Remodelling an antibody interface with porphobilinogen deaminase

The starting design was an antibody Fv that lay across a strand and a neighbouring helix of porphobilinogen deaminase from Gammaproteobacteria. Binding was never measured, and every structure and outcome described here is a computational prediction.

Target sequence: MDDQRVRALLAPLNHHETATRIFCERAMNNRLQGGCQVPIGSYSELQGDQIWLRALVGEPDGSKMVRGEITGPAIDGEALGTQLAEQLLADGAKEILDELYGNA

Starting design: VH: QVQLQESGPGLVKPSETLSVTCTVSGGEINSPINYWGWIRQPPGKGLEWIGSIDHSGKTDYNPSLKSRVTISVDTSKNQFSLKLSSVTAADTAVYYCARENHITIKTRGPRVTLFSDHWGQGTLVTVSS VL: DIQMTQSPSTLSASVGDSVTITCRASQSIYDDIAWYQQKPGKAPKLLIYKNKIYRSGVPSRFSGSGSGTEFTLTISSLQPDDFATYYCQQIEKLPVTFGQGTKLEIK

The predicted pose of the binder on its target:
Amino acid sequence: MDDQRVRALLAPLNHHETATRIFCERAMNNRLQGGCQVPIGSYSELQGDQIWLRALVGEPDGSKMVRGEITGPAIDGEALGTQLAEQLLADGAKEILDELYGNA
Amino acid sequence: QVQLQESGPGLVKPSETLSVTCTVSGGEINSPINYWGWIRQPPGKGLEWIGSIDHSGKTDYNPSLKSRVTISVDTSKNQFSLKLSSVTAADTAVYYCARENHITIKTRGPRVTLFSDHWGQGTLVTVSS
Amino acid sequence: DIQMTQSPSTLSASVGDSVTITCRASQSIYDDIAWYQQKPGKAPKLLIYKNKIYRSGVPSRFSGSGSGTEFTLTISSLQPDDFATYYCQQIEKLPVTFGQGTKLEIK
Repeated sequence: MDDQRVRALLAPLNHHETATRIFCERAMNNRLQGGCQVPIGSYSELQGDQIWLRALVGEPDGSKMVRGEITGPAIDGEALGTQLAEQLLADGAKEILDELYGNA
Repeated sequence: QVQLQESGPGLVKPSETLSVTCTVSGGEINSPINYWGWIRQPPGKGLEWIGSIDHSGKTDYNPSLKSRVTISVDTSKNQFSLKLSSVTAADTAVYYCARENHITIKTRGPRVTLFSDHWGQGTLVTVSS
Repeated sequence: DIQMTQSPSTLSASVGDSVTITCRASQSIYDDIAWYQQKPGKAPKLLIYKNKIYRSGVPSRFSGSGSGTEFTLTISSLQPDDFATYYCQQIEKLPVTFGQGTKLEIK
């Protein structure tokens, strides 16, 4: 829903590269269902026709951290963001997020 | 658009060293986000991953070939190369170079997800007397 | 090493048919599969990676499915351009390994 408004707002100010990076990082963050209190970091770069996304999920005190990265065609950036989030969840980030949200 | 092209001698004698070089154009081999791989295909048969190298020279080799394989990179020429020692007729194959992308999770053991998004056209290397 | 067993080895079909190619992994690879198309005398071409990401330009009649140890590539409404050999590859763990291939032939 907000994707279409964000895409519209970015169009007149937008370099294609900035929108590609933003949507990749948003896809990753949305899949993790992160709130503003959750230490989720994401950072992407474009290099030619490719995107490099790096991310981490950690406990606020830094006691546990799960990190990962993914590379692939920039045109696939939203799918790559989602895929990195799913890998992080499978590899320990689900435990961290469940503890932070108080759910089981 | 990235392009890869293999080059090297098409004929190698048994017990000698097979050598193939891949020239990368339309992109930089010195990119920190890619691996550069070698895959081979014996005539009429399937594909075998040989190994990969990153821009810094870190290699991963198929254990089945590790004792005989060396992959190297020359960033100044935008090239990477394969050497396979002590060849036999079983090493006759089309040799492909490829650009590889990855998924890496640092909390897992030796798990690396690699897929090849661009391939060279391949070069046949025949091992024969 | 993770073994990929691909079936069938050869598949004959006509333009307009739908076909299914199966790959089985010797252990769970989650969704970490790639599919390649190879035409005679040419290099393999990546079609799908991570089971669900379609390379730009791949026709919508190509579909990947499955998870864990069993995966399929379905090609609906075959076109002349689709007659080729198809390979799956597990991309979860080194050494990355390929299935032995499925040759899709025109009948």

Numbering is sequential along each chain. Heavy-chain CDR-H3 paired backbone to backbone with target Arg67, Glu69 and Thr71, while CDR-H1 rested on target Gln47, Gln50 and Trp52. Light-chain CDR-L2 faced the target helix bearing Gln83 and Gln87. Each step was made on, and judged against, the best design so far.

1. Heavy-chain R99K replaced an arginine that bonded to target Asp49 and Gln50, and light-chain I53F an isoleucine lying against target Asp76, Ala79 and Gln83. The pair underperformed in silico and was dropped. Phe53 still met the helix, but Lys99 had no stable partner, suggesting that positive charge alone could not supply arginine's reach and hydrogen bonding.

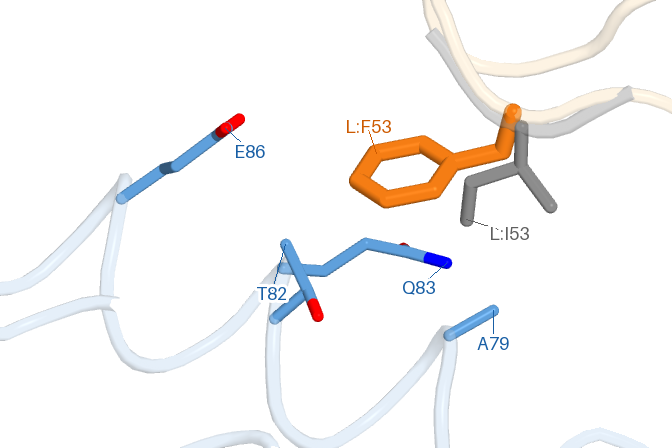
Light-chain I53F beside target Ala79, Thr82 and Gln83, with the old binder laid onto the new pose (old side chain gray, new orange, target blue). The close-ups each come from a single predicted structure, whose polar contacts are dashed; the text counts only contacts that most of the models share.

2. Heavy-chain F115K was combined with light-chain Y49W and S56G. Phe115 had grazed target Thr71, Ser56 had met target Ile75, and Tyr49 had touched target Pro73 and Leu80 while hydrogen-bonding to Asp76. Expected to reduce affinity, the set was discarded. Lys115 brushed target Pro73, Gly56 made a backbone bond to target Asp76, and Trp49 lay against target Ile70 and Leu80. Losing the tyrosine hydroxyl may have outweighed these gains.

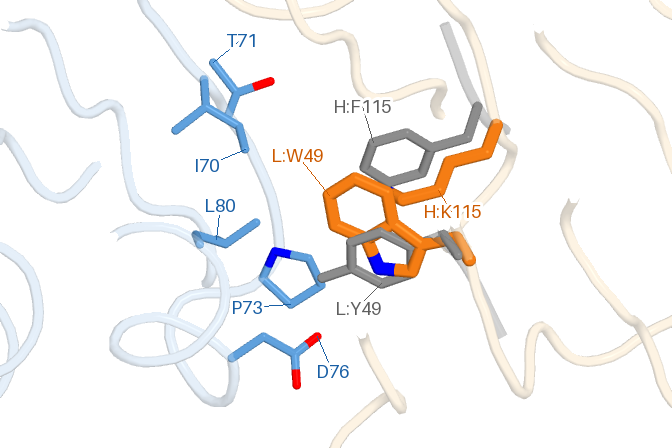
Light-chain Y49W and heavy-chain F115K near target Ile70, Pro73, Asp76 and Leu80.

3. Heavy-chain K106E and R108L replaced a lysine lying along target Arg67 and an arginine salt-bridged to target Asp91. They were predicted to be harmless but were not adopted. Glu106 kept the backbone bond, Leu108 still touched Asp91, and heavy-chain Arg111 took over the salt bridge, which probably cushioned the change.

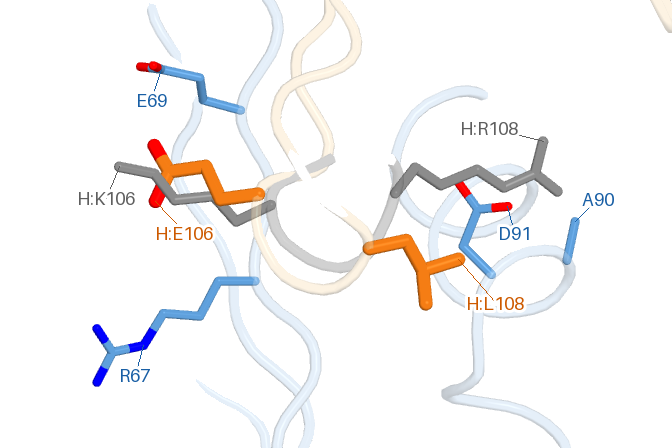
Heavy-chain K106E and R108L with target Arg67 and Asp91.

4. Heavy-chain T104P came with light-chain K50E and K52L. Thr104 had paired with the backbone of target Glu69, Lys50 had contacted target Gln83 and Gln87, and Lys52 had formed a salt bridge with target Glu86. The variant underperformed severely in silico and was rejected. It could not be placed reliably on the target. Proline lacks the amide hydrogen used in strand pairing, and losing both lysines may also have hurt on this acidic surface.

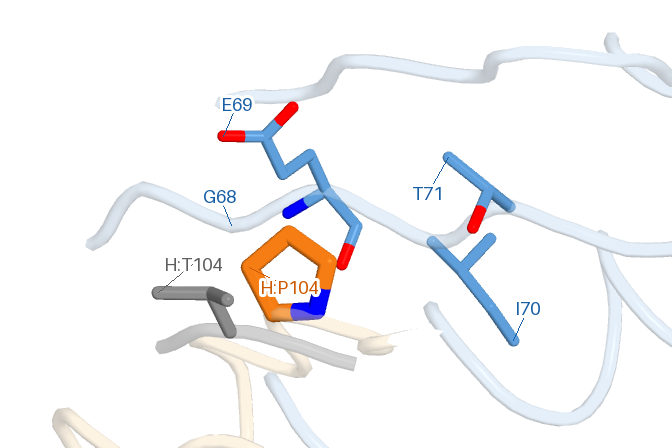
Heavy-chain T104P, laid onto the earlier design's pose, beside target Glu69 and Ile70.

5. Heavy-chain T104Q altered the same partner of target Glu69, and light-chain I53R the isoleucine against target Asp76, Ala79 and Gln83. Predicted to be harmful, both were set aside. No dependable pose emerged, so crowding of the helix by the long arginine remained a conjecture.

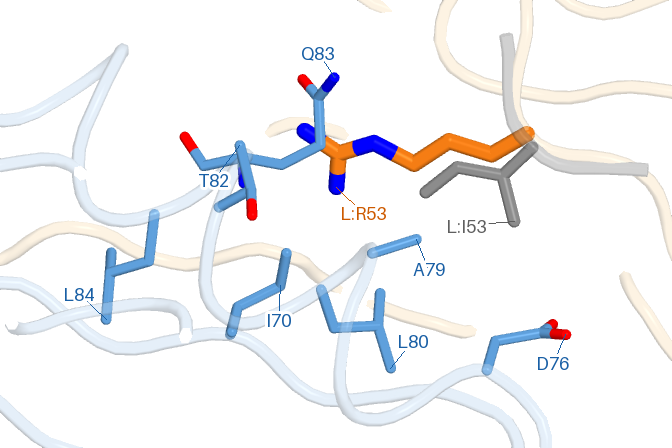
Light-chain I53R, laid onto the earlier design's pose, near target Asp76, Ala79 and Gln83.

6. Heavy-chain S31F and I105Q replaced a serine hydrogen-bonded to target Gln47 and an isoleucine nestled among target Gln87, Leu88 and Asp91. Affinity was expected to fall, and neither was kept. Phe31 touched Gln47 without the bond, while Gln105 only skimmed the helix. New contacts from heavy-chain Thr104 and Asp117 apparently could not offset the lost bond and nonpolar packing.

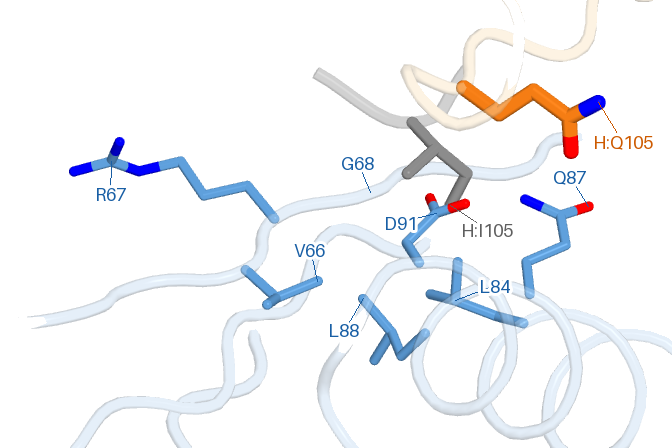
Heavy-chain I105Q among target Gln87, Leu88 and Asp91.

7. This step joined heavy-chain I33F and I103P with light-chain D31N. Ile33 had covered target Gln47, Gln50, Trp52 and Thr71, Ile103 had met target Ile70, and Asp31 had brushed target Gln83 and Gln87. The combination was predicted to be very harmful and was abandoned. Its placement was too uncertain to reveal contacts. Proline plausibly distorted the CDR-H3 strand, although no replacement was tested alone.

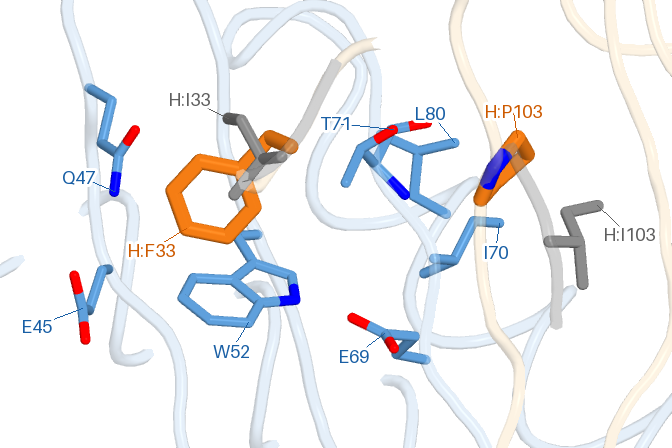
Heavy-chain I33F and I103P, laid onto the earlier design's pose, with target Gln47, Trp52 and Ile70.

8. Heavy-chain H102F and T104R changed residues paired with the backbones of target Thr71 and Glu69, respectively; His102 had also leaned on both. The variant outperformed the start in silico and became the best design so far. Phe102 preserved the histidine's contacts, and Arg104 added packing and a salt bridge to Glu69. Heavy-chain Pro32 reached target Trp52, while heavy-chain Arg108 traded its salt bridge for a bond to the backbone of target Asp91. Charge matching on an intact strand pairing probably contributed.

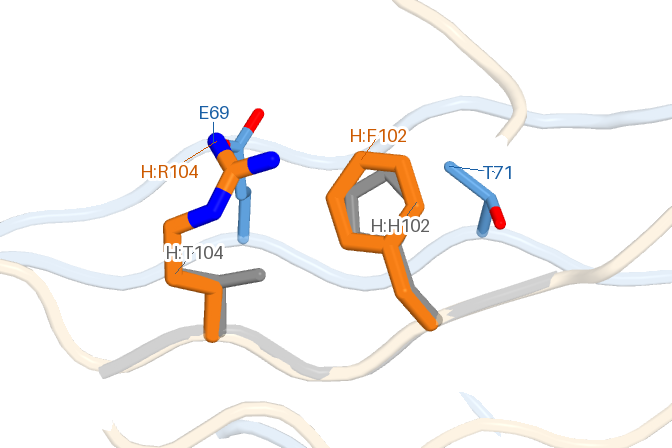
Heavy-chain H102F and T104R with target Glu69 and Thr71.

9. Heavy-chain I103T replaced an isoleucine touching target Ile70 and Gln87, and light-chain D32N an aspartate with no lasting contact. The pair was expected to enhance affinity and was carried forward. Thr103 retained only Ile70, Asn32 grazed Gln87, and light-chain Tyr49 settled against target Asp76. These shifts explained little, though removing a negative charge near an acidic target may have helped.

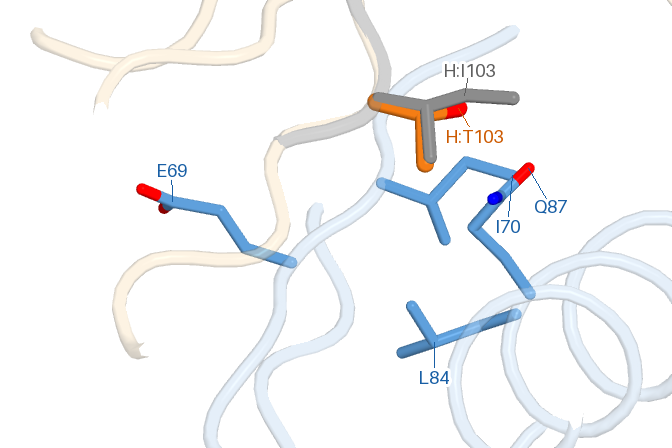
Heavy-chain I103T near target Ile70 and Gln87.

10. Heavy-chain S31I and I33T changed the serine bonded to target Gln47 and the isoleucine covering target Gln47, Gln50 and Trp52. This variant underperformed in silico and went no further. Ile31 scarcely reached Gln47, and both Thr33 and heavy-chain Asn34 lost hold of Gln50. The patch seemed to need the hydrogen bonds, the bulk at position 33, or both.

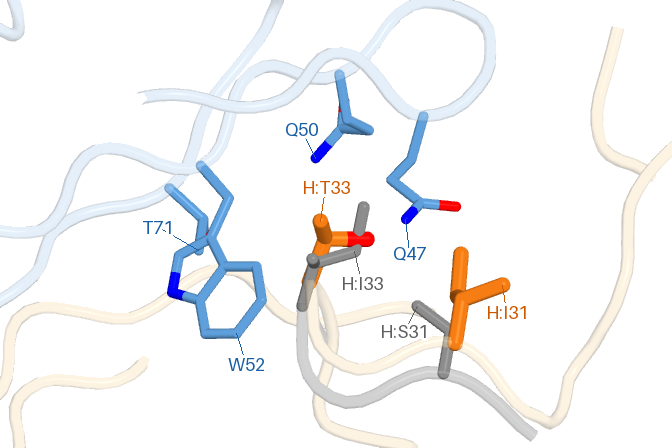
Heavy-chain I33T and S31I with target Gln47, Gln50 and Trp52.

11. Heavy-chain N34T and F102W altered an asparagine bonded to target Gln50 and the ring over target Glu69 and Thr71. They were predicted to be harmful and were not retained. Both new residues kept those contacts, but heavy-chain Pro32, Ile33 and Arg99 each lost an interaction. The larger ring or the branched threonine may have displaced these neighbours, outweighing light-chain gains along the helix.

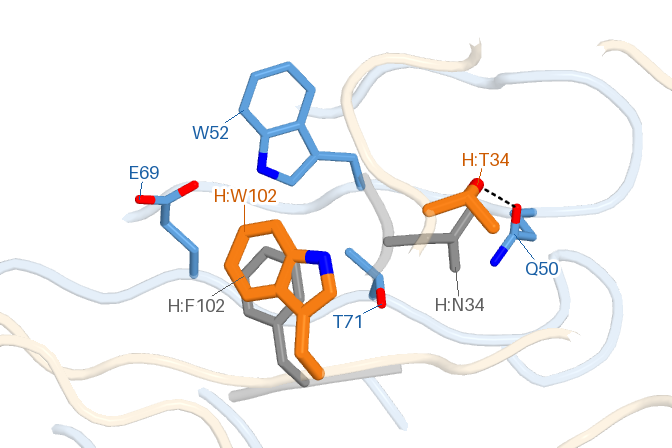
Heavy-chain F102W and N34T near target Gln50, Glu69 and Thr71.

12. Heavy-chain T103L and R108G replaced residues resting on target Ile70 and Asp91, respectively. Predicted affinity was essentially unchanged, and the best design so far stood. Leu103 added target Gln87, light-chain Lys50 bonded to target Gln83, and Gly108 lost contact. Either these changes cancelled or Arg108 had contributed little.

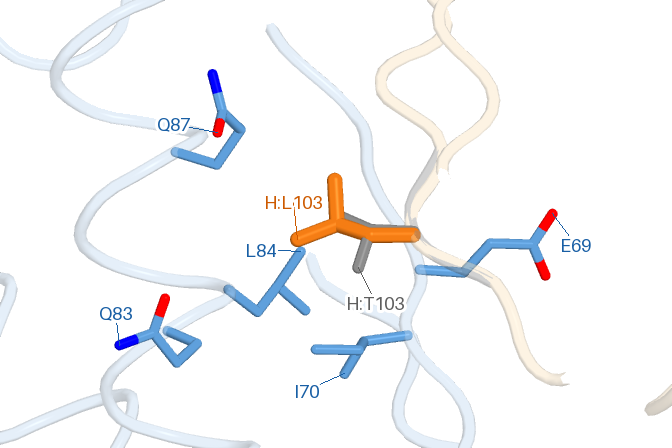
Heavy-chain T103L beside target Ile70 and Gln87.

13. Heavy-chain I33F and T103I accompanied light-chain Y30R. Ile33 had lain on target Gln47, Gln50 and Trp52, Thr103 had touched target Ile70, and Tyr30 had lacked a stable partner. Predicted to be helpful, all three entered the best design so far. Phe33 extended to target Glu45, Leu46 and Ile51, Ile103 stayed on Ile70, and Arg30 met target Ala90 and formed a salt bridge with Asp91. Heavy-chain Phe102 also reached target Trp52. Broader packing and the new charge pair likely outweighed losses elsewhere, including heavy-chain Ile105's contact with target Leu88.

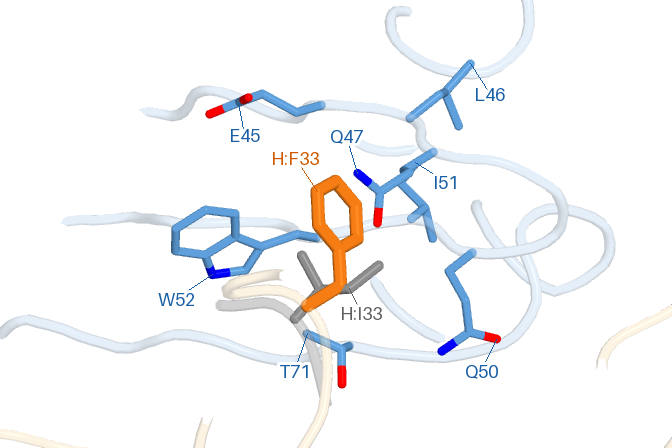
Heavy-chain I33F with target Glu45, Gln47, Gln50 and Trp52.

14. Heavy-chain F102I replaced the ring against target Trp52, Glu69 and Thr71, and light-chain R30N the arginine paired with target Asp91. A large reduction in affinity was expected, so both were rejected. Ile102 kept only backbone hydrogen bonds, Asn30 disengaged, and heavy-chain Asn101 lost its bond to target Thr71. Strand pairing apparently could not compensate for losing the aromatic packing and salt bridge together.

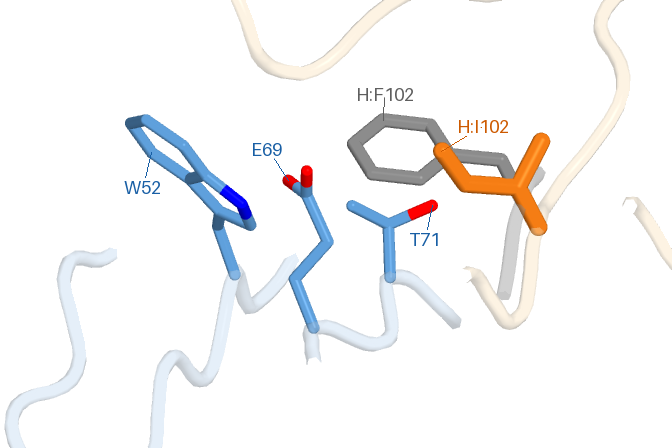
Heavy-chain F102I near target Trp52, Glu69 and Thr71.

15. Heavy-chain K106Y changed the backbone partner of target Arg67, and light-chain Y54R a tyrosine at the edge of target Asp76. The variant performed about equally in silico and was not taken up. Tyr106 kept the backbone bond, lay against Arg67 and hydrogen-bonded to target Glu69, while Arg54 remained peripheral. The contacts did not explain why no gain followed.

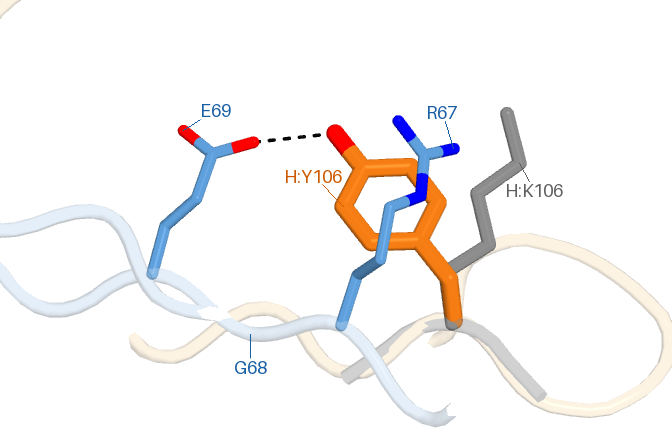
Heavy-chain K106Y beside target Arg67 and Glu69.

The design from step 13 was best overall and far outperformed the start in silico, with a confidently modelled interface. It carried heavy-chain I33F, H102F and T104R and light-chain Y30R and D32N.

Final design: VH: QVQLQESGPGLVKPSETLSVTCTVSGGEINSPFNYWGWIRQPPGKGLEWIGSIDHSGKTDYNPSLKSRVTISVDTSKNQFSLKLSSVTAADTAVYYCARENFIRIKTRGPRVTLFSDHWGQGTLVTVSS VL: DIQMTQSPSTLSASVGDSVTITCRASQSIRDNIAWYQQKPGKAPKLLIYKNKIYRSGVPSRFSGSGSGTEFTLTISSLQPDDFATYYCQQIEKLPVTFGQGTKLEIK

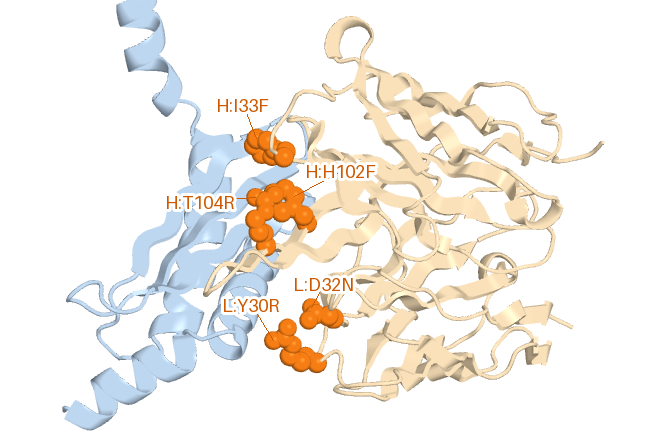
The final complex, with the target pale blue, the binder pale orange and side chains that differ from the start as orange spheres.

The predictions favored a CDR-H3 backbone paired with target Arg67, Glu69 and Thr71, phenylalanines at heavy-chain 33 and 102 around target Trp52, and arginines at heavy-chain 99, heavy-chain 104 and light-chain 30 facing target Asp49, Glu69 and Asp91, respectively. They also favored retaining the hydroxyls of heavy-chain Ser31 and light-chain Tyr49, and the nonpolar helix contacts of heavy-chain Ile105 and light-chain Ile53. Heavy-chain 106 and 108 tolerated varied side chains. Because replacements always came in groups, each preference remained an inference. On the same evidence, the predictions argued against proline in the paired strand, isoleucine or tryptophan at heavy-chain 102, and stripping positive charge from the light chain beside the acidic helix.